# Greasy Patch, Charged Rim: Fitting a Nanobody to bS16

Some protein surfaces offer a binder two kinds of chemistry at once: oily side chains that want to be buried, and charged ones that want a partner. A binder has to cover the first without leaving the second unpaired. That is the problem on this face of bS16, a protein of the bacterial small ribosomal subunit, here from an unclassified deltaproteobacterium. The binder is a nanobody, a single antibody domain that grips with three loops, CDR1 to CDR3.

Every structure and outcome below is a model's prediction; none was measured in a laboratory.

Target, bS16: MATCIRLARCGMRNQPHFRVVVADSRRPVSGKFIEVIGSYNPRSADKKLSINKERFDHWKKNGACLSRTISELITNS

Starting nanobody: EVQLVESGGGLVQTGDSLRLSCAASGSTYGFLHMAWFRQAPGKQRELVARVNILDNTEYADFAKVRFTISRDTAKQTVYLQMSSLRPEDTAVYYCAVRDGGTWYWGQGTQVTVSS

Modelled complex:
């Protein structure tokens, strides 16, 4: 299975919030995702990015790729 | 609600090794960055080593040959393996985690290296 860890937008139109999701990389980005493993709120002062570390490591061990955005957020957080 | 518990400190002789451990709890998702800092008497707290969930690491110059940071993916635990200890390594060692750009600190564990 080709999987990817990426952001998925949610929340209100004027208050964007993101989920960190695992999805099949072969499906459209608007399709269903396999698992929600975290959140990202760019407007939060103290808890902008949160990722379930055990689930992240699980999916990486099983071959999931990371979107560039996710890699940059982790590195710069 | 976040709690950090350090262990593994103590009194040792020059040349000895120690392994520090830090278990983090109170976070649903864990932390993206984990680190060890130290503070010797009369000195400012300084970074020893840090690691993120991509397994990128950073070491202070004094540490990069003699110390190794690692993490246990299943236990939300970070380790510092210290070897070839010297009296100047004597300090309180603090475990730290970062959530949203702010560091949260443990109470520290004393490491004393005698000559």
């Amino acid at each position: 299975m080709a999987t990817c860890i990426r952001l998925a937008r949610c929340g209100m139109r004027n208050q964007p919030h993101f989920r960190v999701v695992v999805a099949d990389s072969r499906r459209p980005v608007s399709g269903k995702f396999i698992e929600v493993i975290g959140s990202y709120n760019p407007r939060s002062a103290d808890k902008k990015l949160s990722i379930n570390k055990e689930r992240f490591d699980h999916w990486k061990k099983n071959g999931a790729c990371l979107s560039r955005t996710i890699s940059e957020l982790i590195t710069n957080s | 609600e976040v709690q950090l518990v350090e262990s593994g400190g103590g009194l040792v002789q020059t040349g000895d090794s120690l392994r520090l451990s830090c278990a983090a709890s109170g976070s649903t998702y864990g932390f993206l960055h984990m680190a060890w800092f130290r503070q010797a008497p009369g000195k400012q707290r300084e970074l020893v080593a840090r690691v993120n969930i991509l397994d990128n690491t950073e070491y202070a110059d004094f540490a990069k040959v003699r110390f190794t940071i690692s993490r246990d993916t299943a236990k939300q635990t970070v380790y510092l393996q210290m070897s070839s200890l010297r009296p100047e390594d004597t300090a309180v060692y603090y475990c730290a985690v970062r959530d949203g750009g702010t560091w949260y600190w443990g109470q520290g564990t004393q490491v004393t290296v005698s000559s």

Numbering runs sequentially along each chain. On the target, L49, I51, F56 and I74 supply the grease, while K47, K53, K60, D46, E54 and D57 supply the charge. The starting nanobody covers the oily part with L32 from CDR1 and I53 and L54 from CDR2. Its R71 pairs with the target's D57, and its D99 with the target's K47.

## I53 and its surroundings

What if two hydrophobic side chains are trimmed together, F31->L in CDR1 and I53->V in CDR2? F31 only grazes the target's K53, while I53 nestles among I51, K53, F56 and I74. The pair is predicted to impair binding severely, and the model no longer settles on a placement for the nanobody. Both swaps remove bulk, which may leave the oily patch poorly filled, but the pair can't say which matters more.

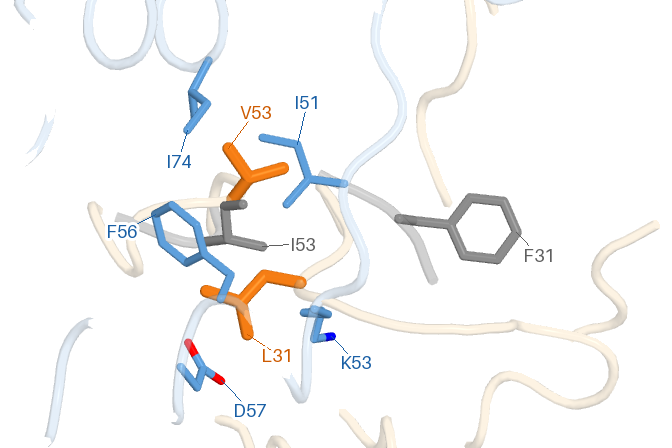
Close-up of F31L and I53V laid onto the earlier design's pose, old side chains gray, new ones orange, and target residues I51, K53, F56, D57 and I74 blue. These views use one predicted model apiece and draw its polar contacts as dashes; the discussion ignores those that don't recur across predictions.

Does I53->V fare differently beside another CDR2 swap, N56->R? N56 has only a light touch on the target's T75. Predicted binding is again strongly reduced, with no dependable pose. I53->V is common to both variants, so the lost carbon is a reasonable suspect, though it is never seen alone.

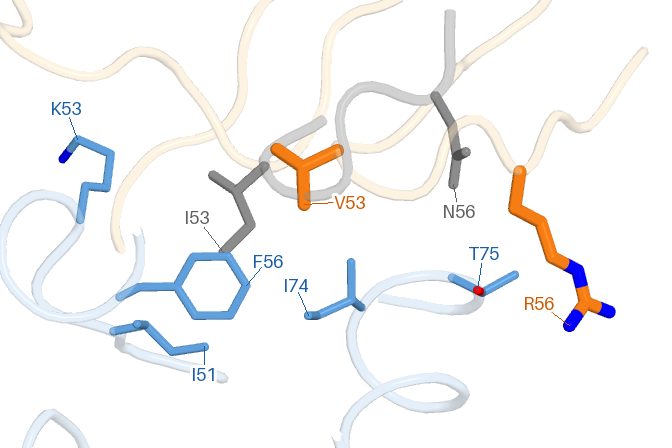
Close-up of I53V and N56R, with target residues I51, K53, F56, I74 and T75.

## H33 and Y29 in CDR1

Can a tyrosine stand in for H33? This histidine's side chain hydrogen-bonds to the backbone of the target's I74 and S77, and to the side chain of S77. With H33->Y alone, predicted binding falls sharply and the pose is lost. Tyrosine can also hydrogen-bond, but it is larger, so it probably can't reproduce the same set of bonds.

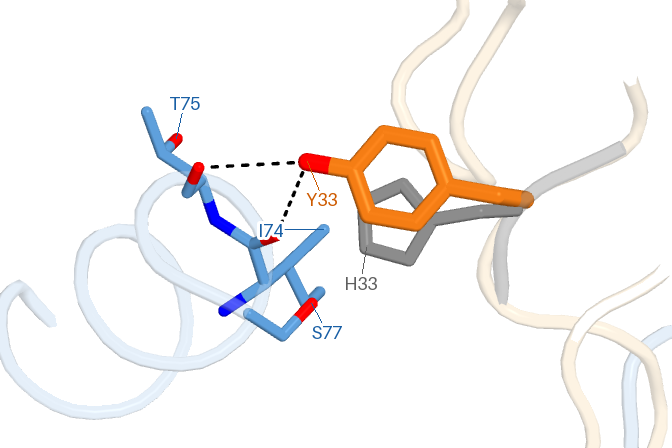
Close-up of H33Y, with target residues I74, T75 and S77.

How much does the hydroxyl of Y29 matter? Y29 lies against the target's G38, S50, I51 and N52, and its backbone bonds with that of K53. Y29->F keeps the ring and drops the hydroxyl. The swap is predicted to impair binding, and no trustworthy pose remains. Lost polarity is the likeliest cause, although the template shows no hydrogen bond from that hydroxyl.

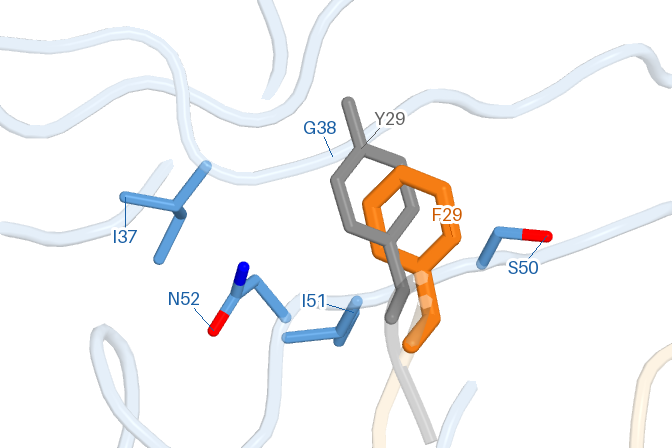
Close-up of Y29F, with target residues I37, G38, S50, I51 and N52.

## Position 54 in CDR2

Would an aromatic ring suit position 54? L54 rests on the target's F56 and I74. Here L54->F comes with G100->E in CDR3, where G100 skims D46 and K47. Predicted binding is strongly reduced, without a settled pose. Phenylalanine's stiff, bulky ring may fit badly, but the new glutamate could equally be at fault.

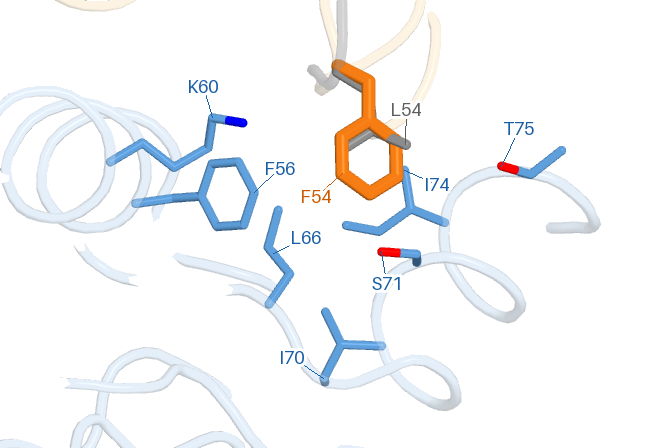
Close-up of L54F laid onto the earlier design's pose, with target residues F56, K60, L66, I70, S71, I74 and T75.

And a proline at the same place? L54->P is paired with F31->Q, which replaces the aromatic ring near the target's K53 with a polar chain. This variant, too, is predicted to bind far less well, and its pose is undefined. Proline restricts the backbone and offers less to bury, a plausible cost that can't be separated from the loss of the F31 ring.

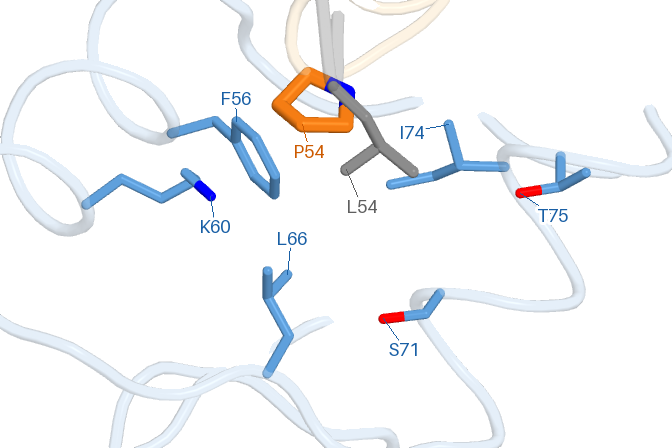
Close-up of L54P laid onto the earlier design's pose, with target residues F56, K60, L66, S71, I74 and T75.

What about a longer, more flexible chain, L54->M, with nothing else changed? Predicted binding is improved, and this variant becomes the template. M54 keeps F56 and I74 and adds L66 and S71, while its backbone hydrogen-bonds to K60. In CDR3, R98 now leans on S77, though D99 loses its packing against K47. Methionine's reach and flexibility probably let it cover more of the oily surface.

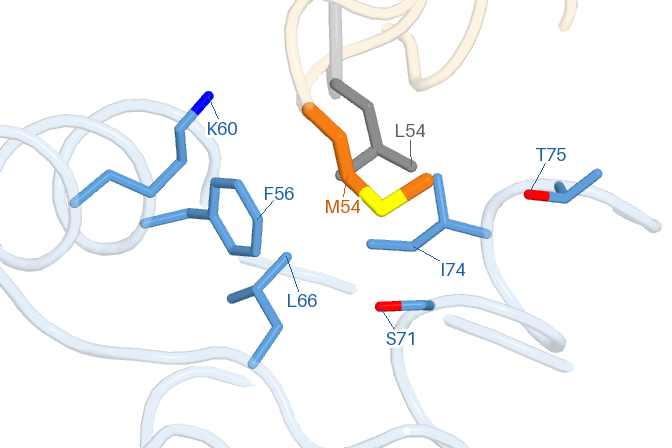
Close-up of L54M, with target residues F56, K60, L66, S71, I74 and T75.

## CDR1 beside K53, with partners elsewhere

Does a second tyrosine change the picture for H33->Y? F31->Y joins it. In the new template F31 still only brushes K53, and H33 bonds to the backbone of I74. The double swap is predicted to impair binding. Y31 touches K53 as lightly as before, and Y33 bonds to the backbone of T75 instead of I74. R98 also loses its contacts with S77, so the likely cost is a weaker hold on the end of the target chain.

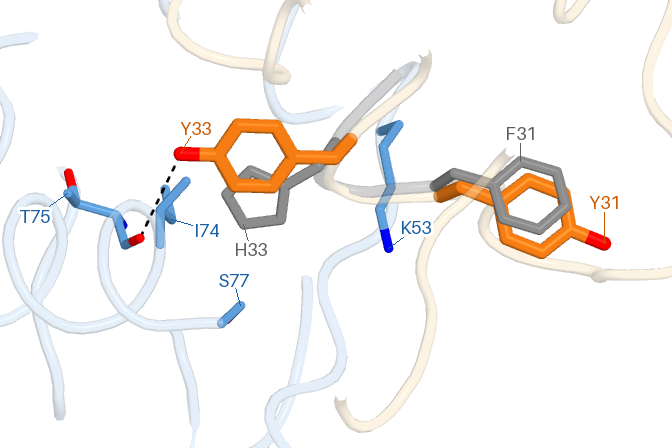
Close-up of F31Y and H33Y, with target residues K53, I74, T75 and S77.

Can side chains be added where there are glycines? G30->Q sits near the target's K53, and G100->K near D46 and K47. Predicted binding is reduced. Q30 does gain a backbone-to-backbone bond with I51 and packing against K53, and K100 lies along K48. But Y29 loses its backbone bond with K53, and D55 loses its salt bridge with K60. That lost charge pairing is a likely part of the cost.

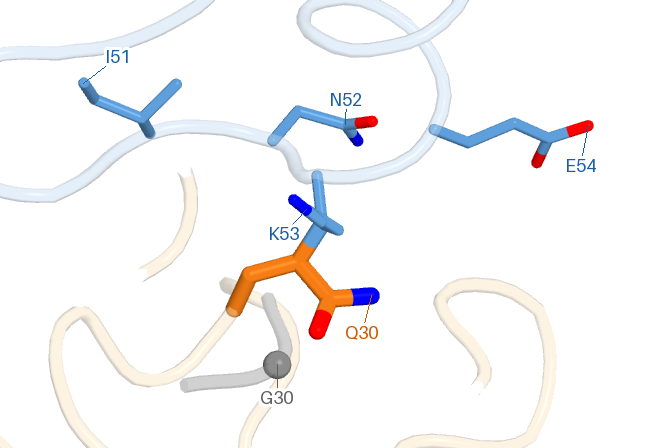
Close-up of G30Q, with target residues I51, N52, K53 and E54.

Does the exact shape of a greasy side chain matter? L32->I and I53->L rearrange the branching while keeping the size. L32 covers the target's L49 and I51; I53 keeps its place among I51, K53, F56 and I74. The pair is predicted to impair binding. Yet I32 reaches I74 as well, and L53 keeps all of its predecessor's neighbors. The visible loss is again the salt bridge between D55 and K60, which may explain the result better than the packing does.

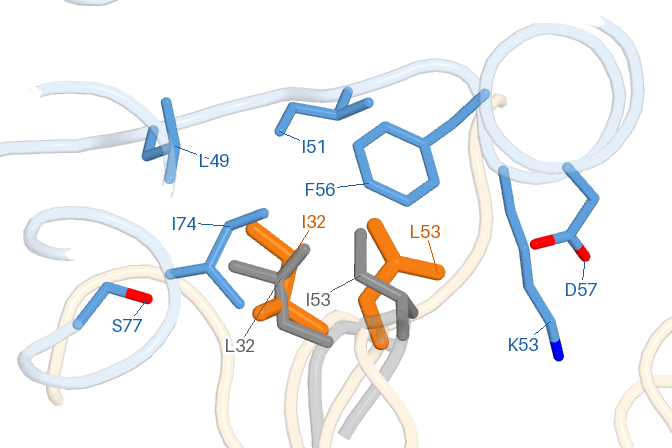
Close-up of L32I and I53L, with target residues L49, I51, K53, F56, D57, I74 and S77.

## Position 29 and the glycines

What does a small, oily residue do at position 29? Y29->V is combined with F31->H. Y29 now covers S50, I51 and N52 and keeps its backbone bond with K53; F31 only brushes K53. Predicted binding drops steeply, and the model finds no firm pose. Valine has neither tyrosine's size nor its polarity, a likely handicap, but the F31 swap may share the blame.

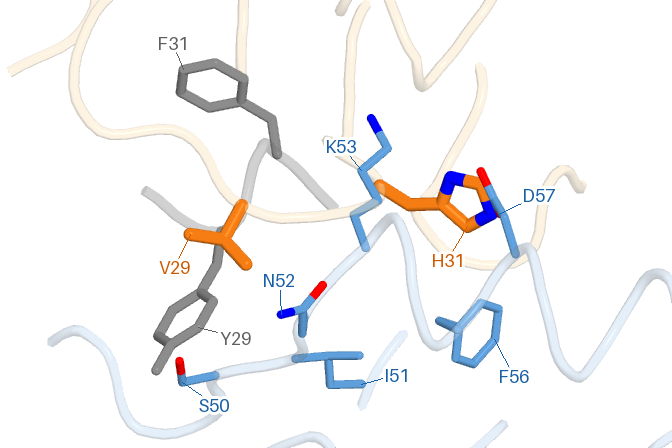
Close-up of Y29V and F31H laid onto the earlier design's pose, with target residues S50, I51, N52, K53, F56 and D57.

And a small, polar one? Y29->N is made alone, replacing the same contacts. Predicted binding is essentially unchanged, so the template stays as it is. N29 keeps the backbone bond with K53 and its contact with N52, but gives up S50 and I51, while D99 regains its packing against K47. Polarity may be what lets asparagine hold level where less polar replacements do not.

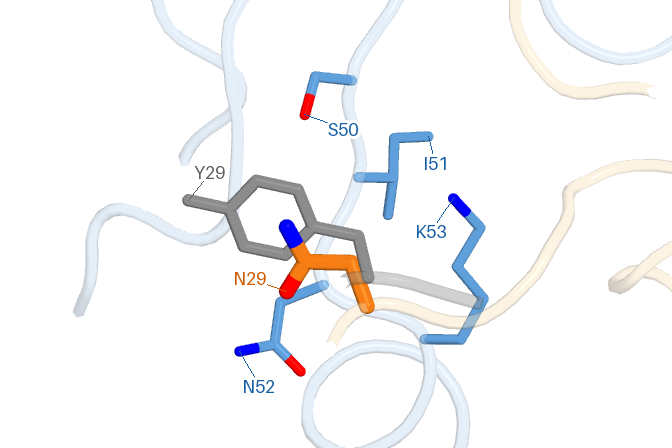
Close-up of Y29N, with target residues S50, I51, N52 and K53.

Is there room for G30->H beside M34->L? G30 lies close to the target's K53, and M34 has no steady contact in this template. Predicted binding is strongly reduced, and the pose dissolves. With so little contact at either position, the interface doesn't explain the size of the drop; a bulky ring in place of a flexible glycine is one possibility.

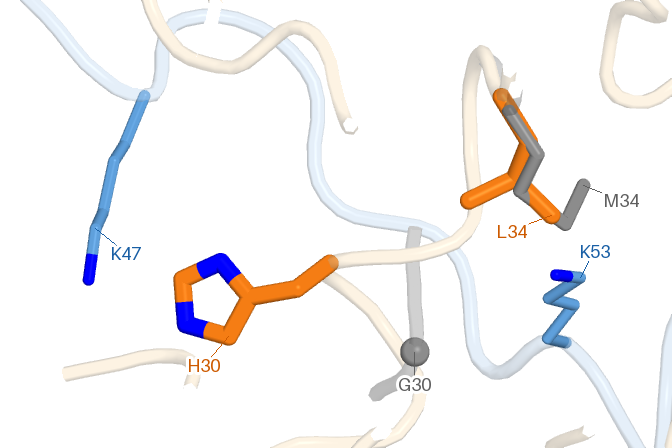
Close-up of G30H and M34L laid onto the earlier design's pose, with target residues K47 and K53.

What if G30 becomes a lysine while L32, seated on L49 and I51, becomes a tyrosine? G30->K with L32->Y is predicted to bind much more weakly, again with no reliable pose. A lysine near the target's K53 invites charge repulsion, though the bulkier tyrosine may do as much harm.

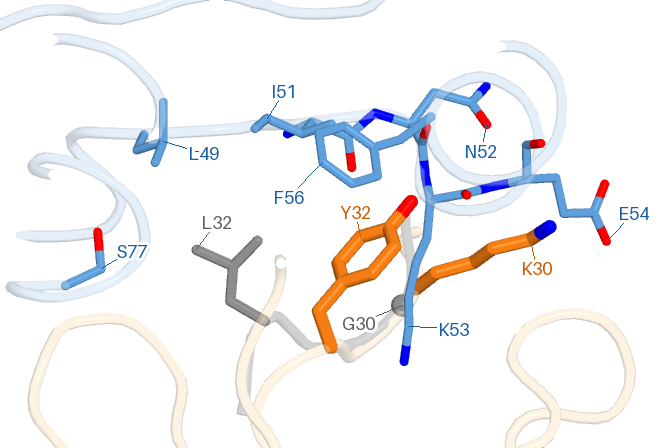
Close-up of G30K and L32Y laid onto the earlier design's pose, with target residues L49, I51, N52, K53, E54, F56 and S77.

How does Y29->N behave when G100->N is added? The old residues are Y29, with its contacts on S50, I51 and N52 and its backbone bond to K53, and G100, skimming D46 and K47. Predicted binding is improved by a large margin, and the pair becomes the template. N29 now bonds backbone to backbone with I51 and rests on it, while N100 lightly meets A45, K48 and S77. Since Y29->N alone changed nothing, the gain seems to need G100->N, by itself or in combination. The contacts don't show why: several others, including T73 on D57 and R98 on S77, are lost.

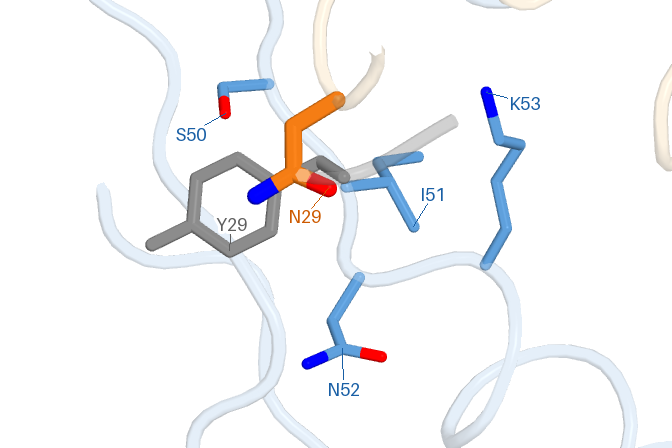
Close-up of Y29N, with target residues S50, I51, N52 and K53.

## CDR1 and CDR3 in the new setting

Does F31 accept a hydroxyl when changed alone? In this template its backbone hydrogen-bonds to the target's K53. F31->Y is predicted to impair binding severely, and the pose is lost. The swap adds only a polar group, which suggests that this ring does better without one.

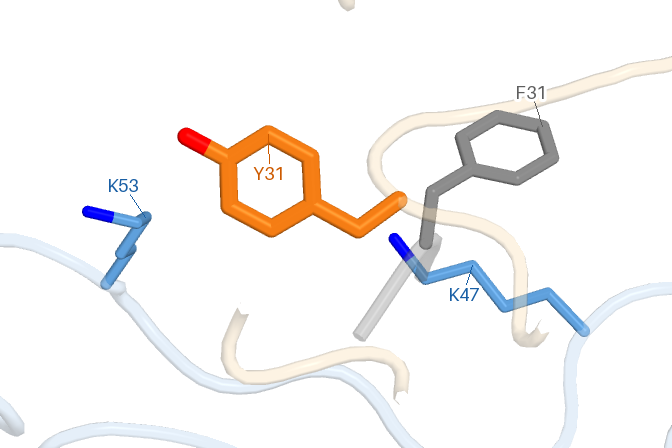
Close-up of F31Y, with target residues K47 and K53.

Can H33->Y work alongside G101->K in CDR3? H33 bonds to the backbone of I74 and to S77 and packs against T75; G101 merely grazes S77. Predicted binding is strongly reduced. Y33 bonds to the backbone of T75 instead, and K101 ends up near K47, positive beside positive. The lost histidine bonds and that repulsion are both plausible causes.

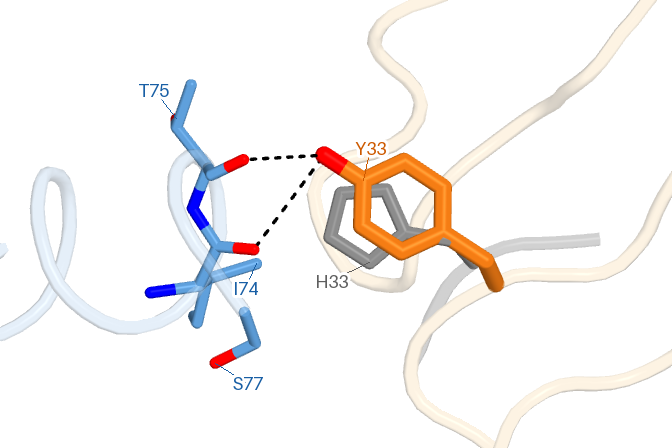
Close-up of H33Y, with target residues I74, T75 and S77.

What if G101->K is paired with M34->E instead? M34 still has no steady contact, and G101 still only grazes S77. Predicted binding is improved, and this variant is carried forward. E34 forms a salt bridge with K53, K101 lies against N76, and F31 now packs against K47, while L32 lets go of K53. Opposite charges meeting at K53 are the clearest likely reason, but neither swap is seen alone.

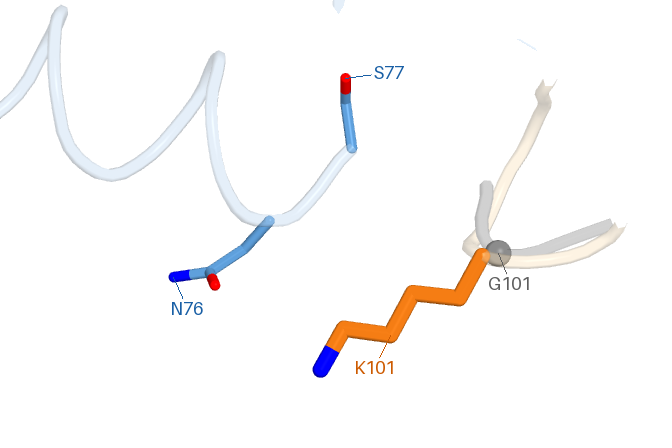
Close-up of G101K, with target residues N76 and S77.

## The best design

That last variant is the best of the series, and it is predicted to bind far better than the starting nanobody. It carries Y29->N, M34->E, L54->M, G100->N and G101->K.

Final nanobody: EVQLVESGGGLVQTGDSLRLSCAASGSTNGFLHEAWFRQAPGKQRELVARVNIMDNTEYADFAKVRFTISRDTAKQTVYLQMSSLRPEDTAVYYCAVRDNKTWYWGQGTQVTVSS

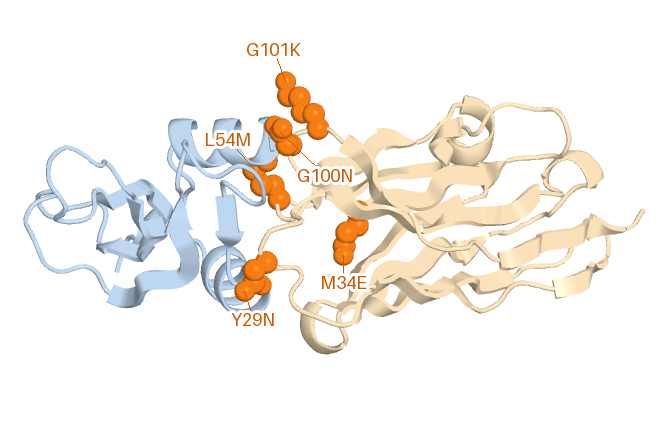
The whole final complex, target pale blue and nanobody pale orange, with the side chains that differ from the start shown as orange spheres.

## What this target wants from a binder

The predictions favor a greasy center. Isoleucine at 53 and leucine at 32 fill it, and every replacement fared worse, though always in company. At 54, a long, flexible methionine beats leucine on its own; phenylalanine and proline did poorly, each with a partner swap.

Around that center, they favor matched charges: E34 with the target's K53, D55 with K60, and R71 with D57. The benefit of E34 is tied to G101->K, and D55 and R71 were never varied.

In CDR1, the predictions favor histidine at 33 for its hydrogen bonds and an unadorned phenylalanine ring at 31. Tyrosine failed at each, alone and in combination. Position 29 accepts tyrosine or asparagine but not phenylalanine, and valine did poorly alongside F31->H. Glycine at 30 looks best left alone, though its swaps were always paired.

In CDR3, asparagine at 100 appears helpful beside N29, whereas charged residues there came with losses. Lysine at 101 depends on its setting: it accompanied a gain with E34 and a loss with Y33. What to avoid, then, is trimmed or stiffened side chains over the grease, and new positive charges near the target's lysines without a clear partner.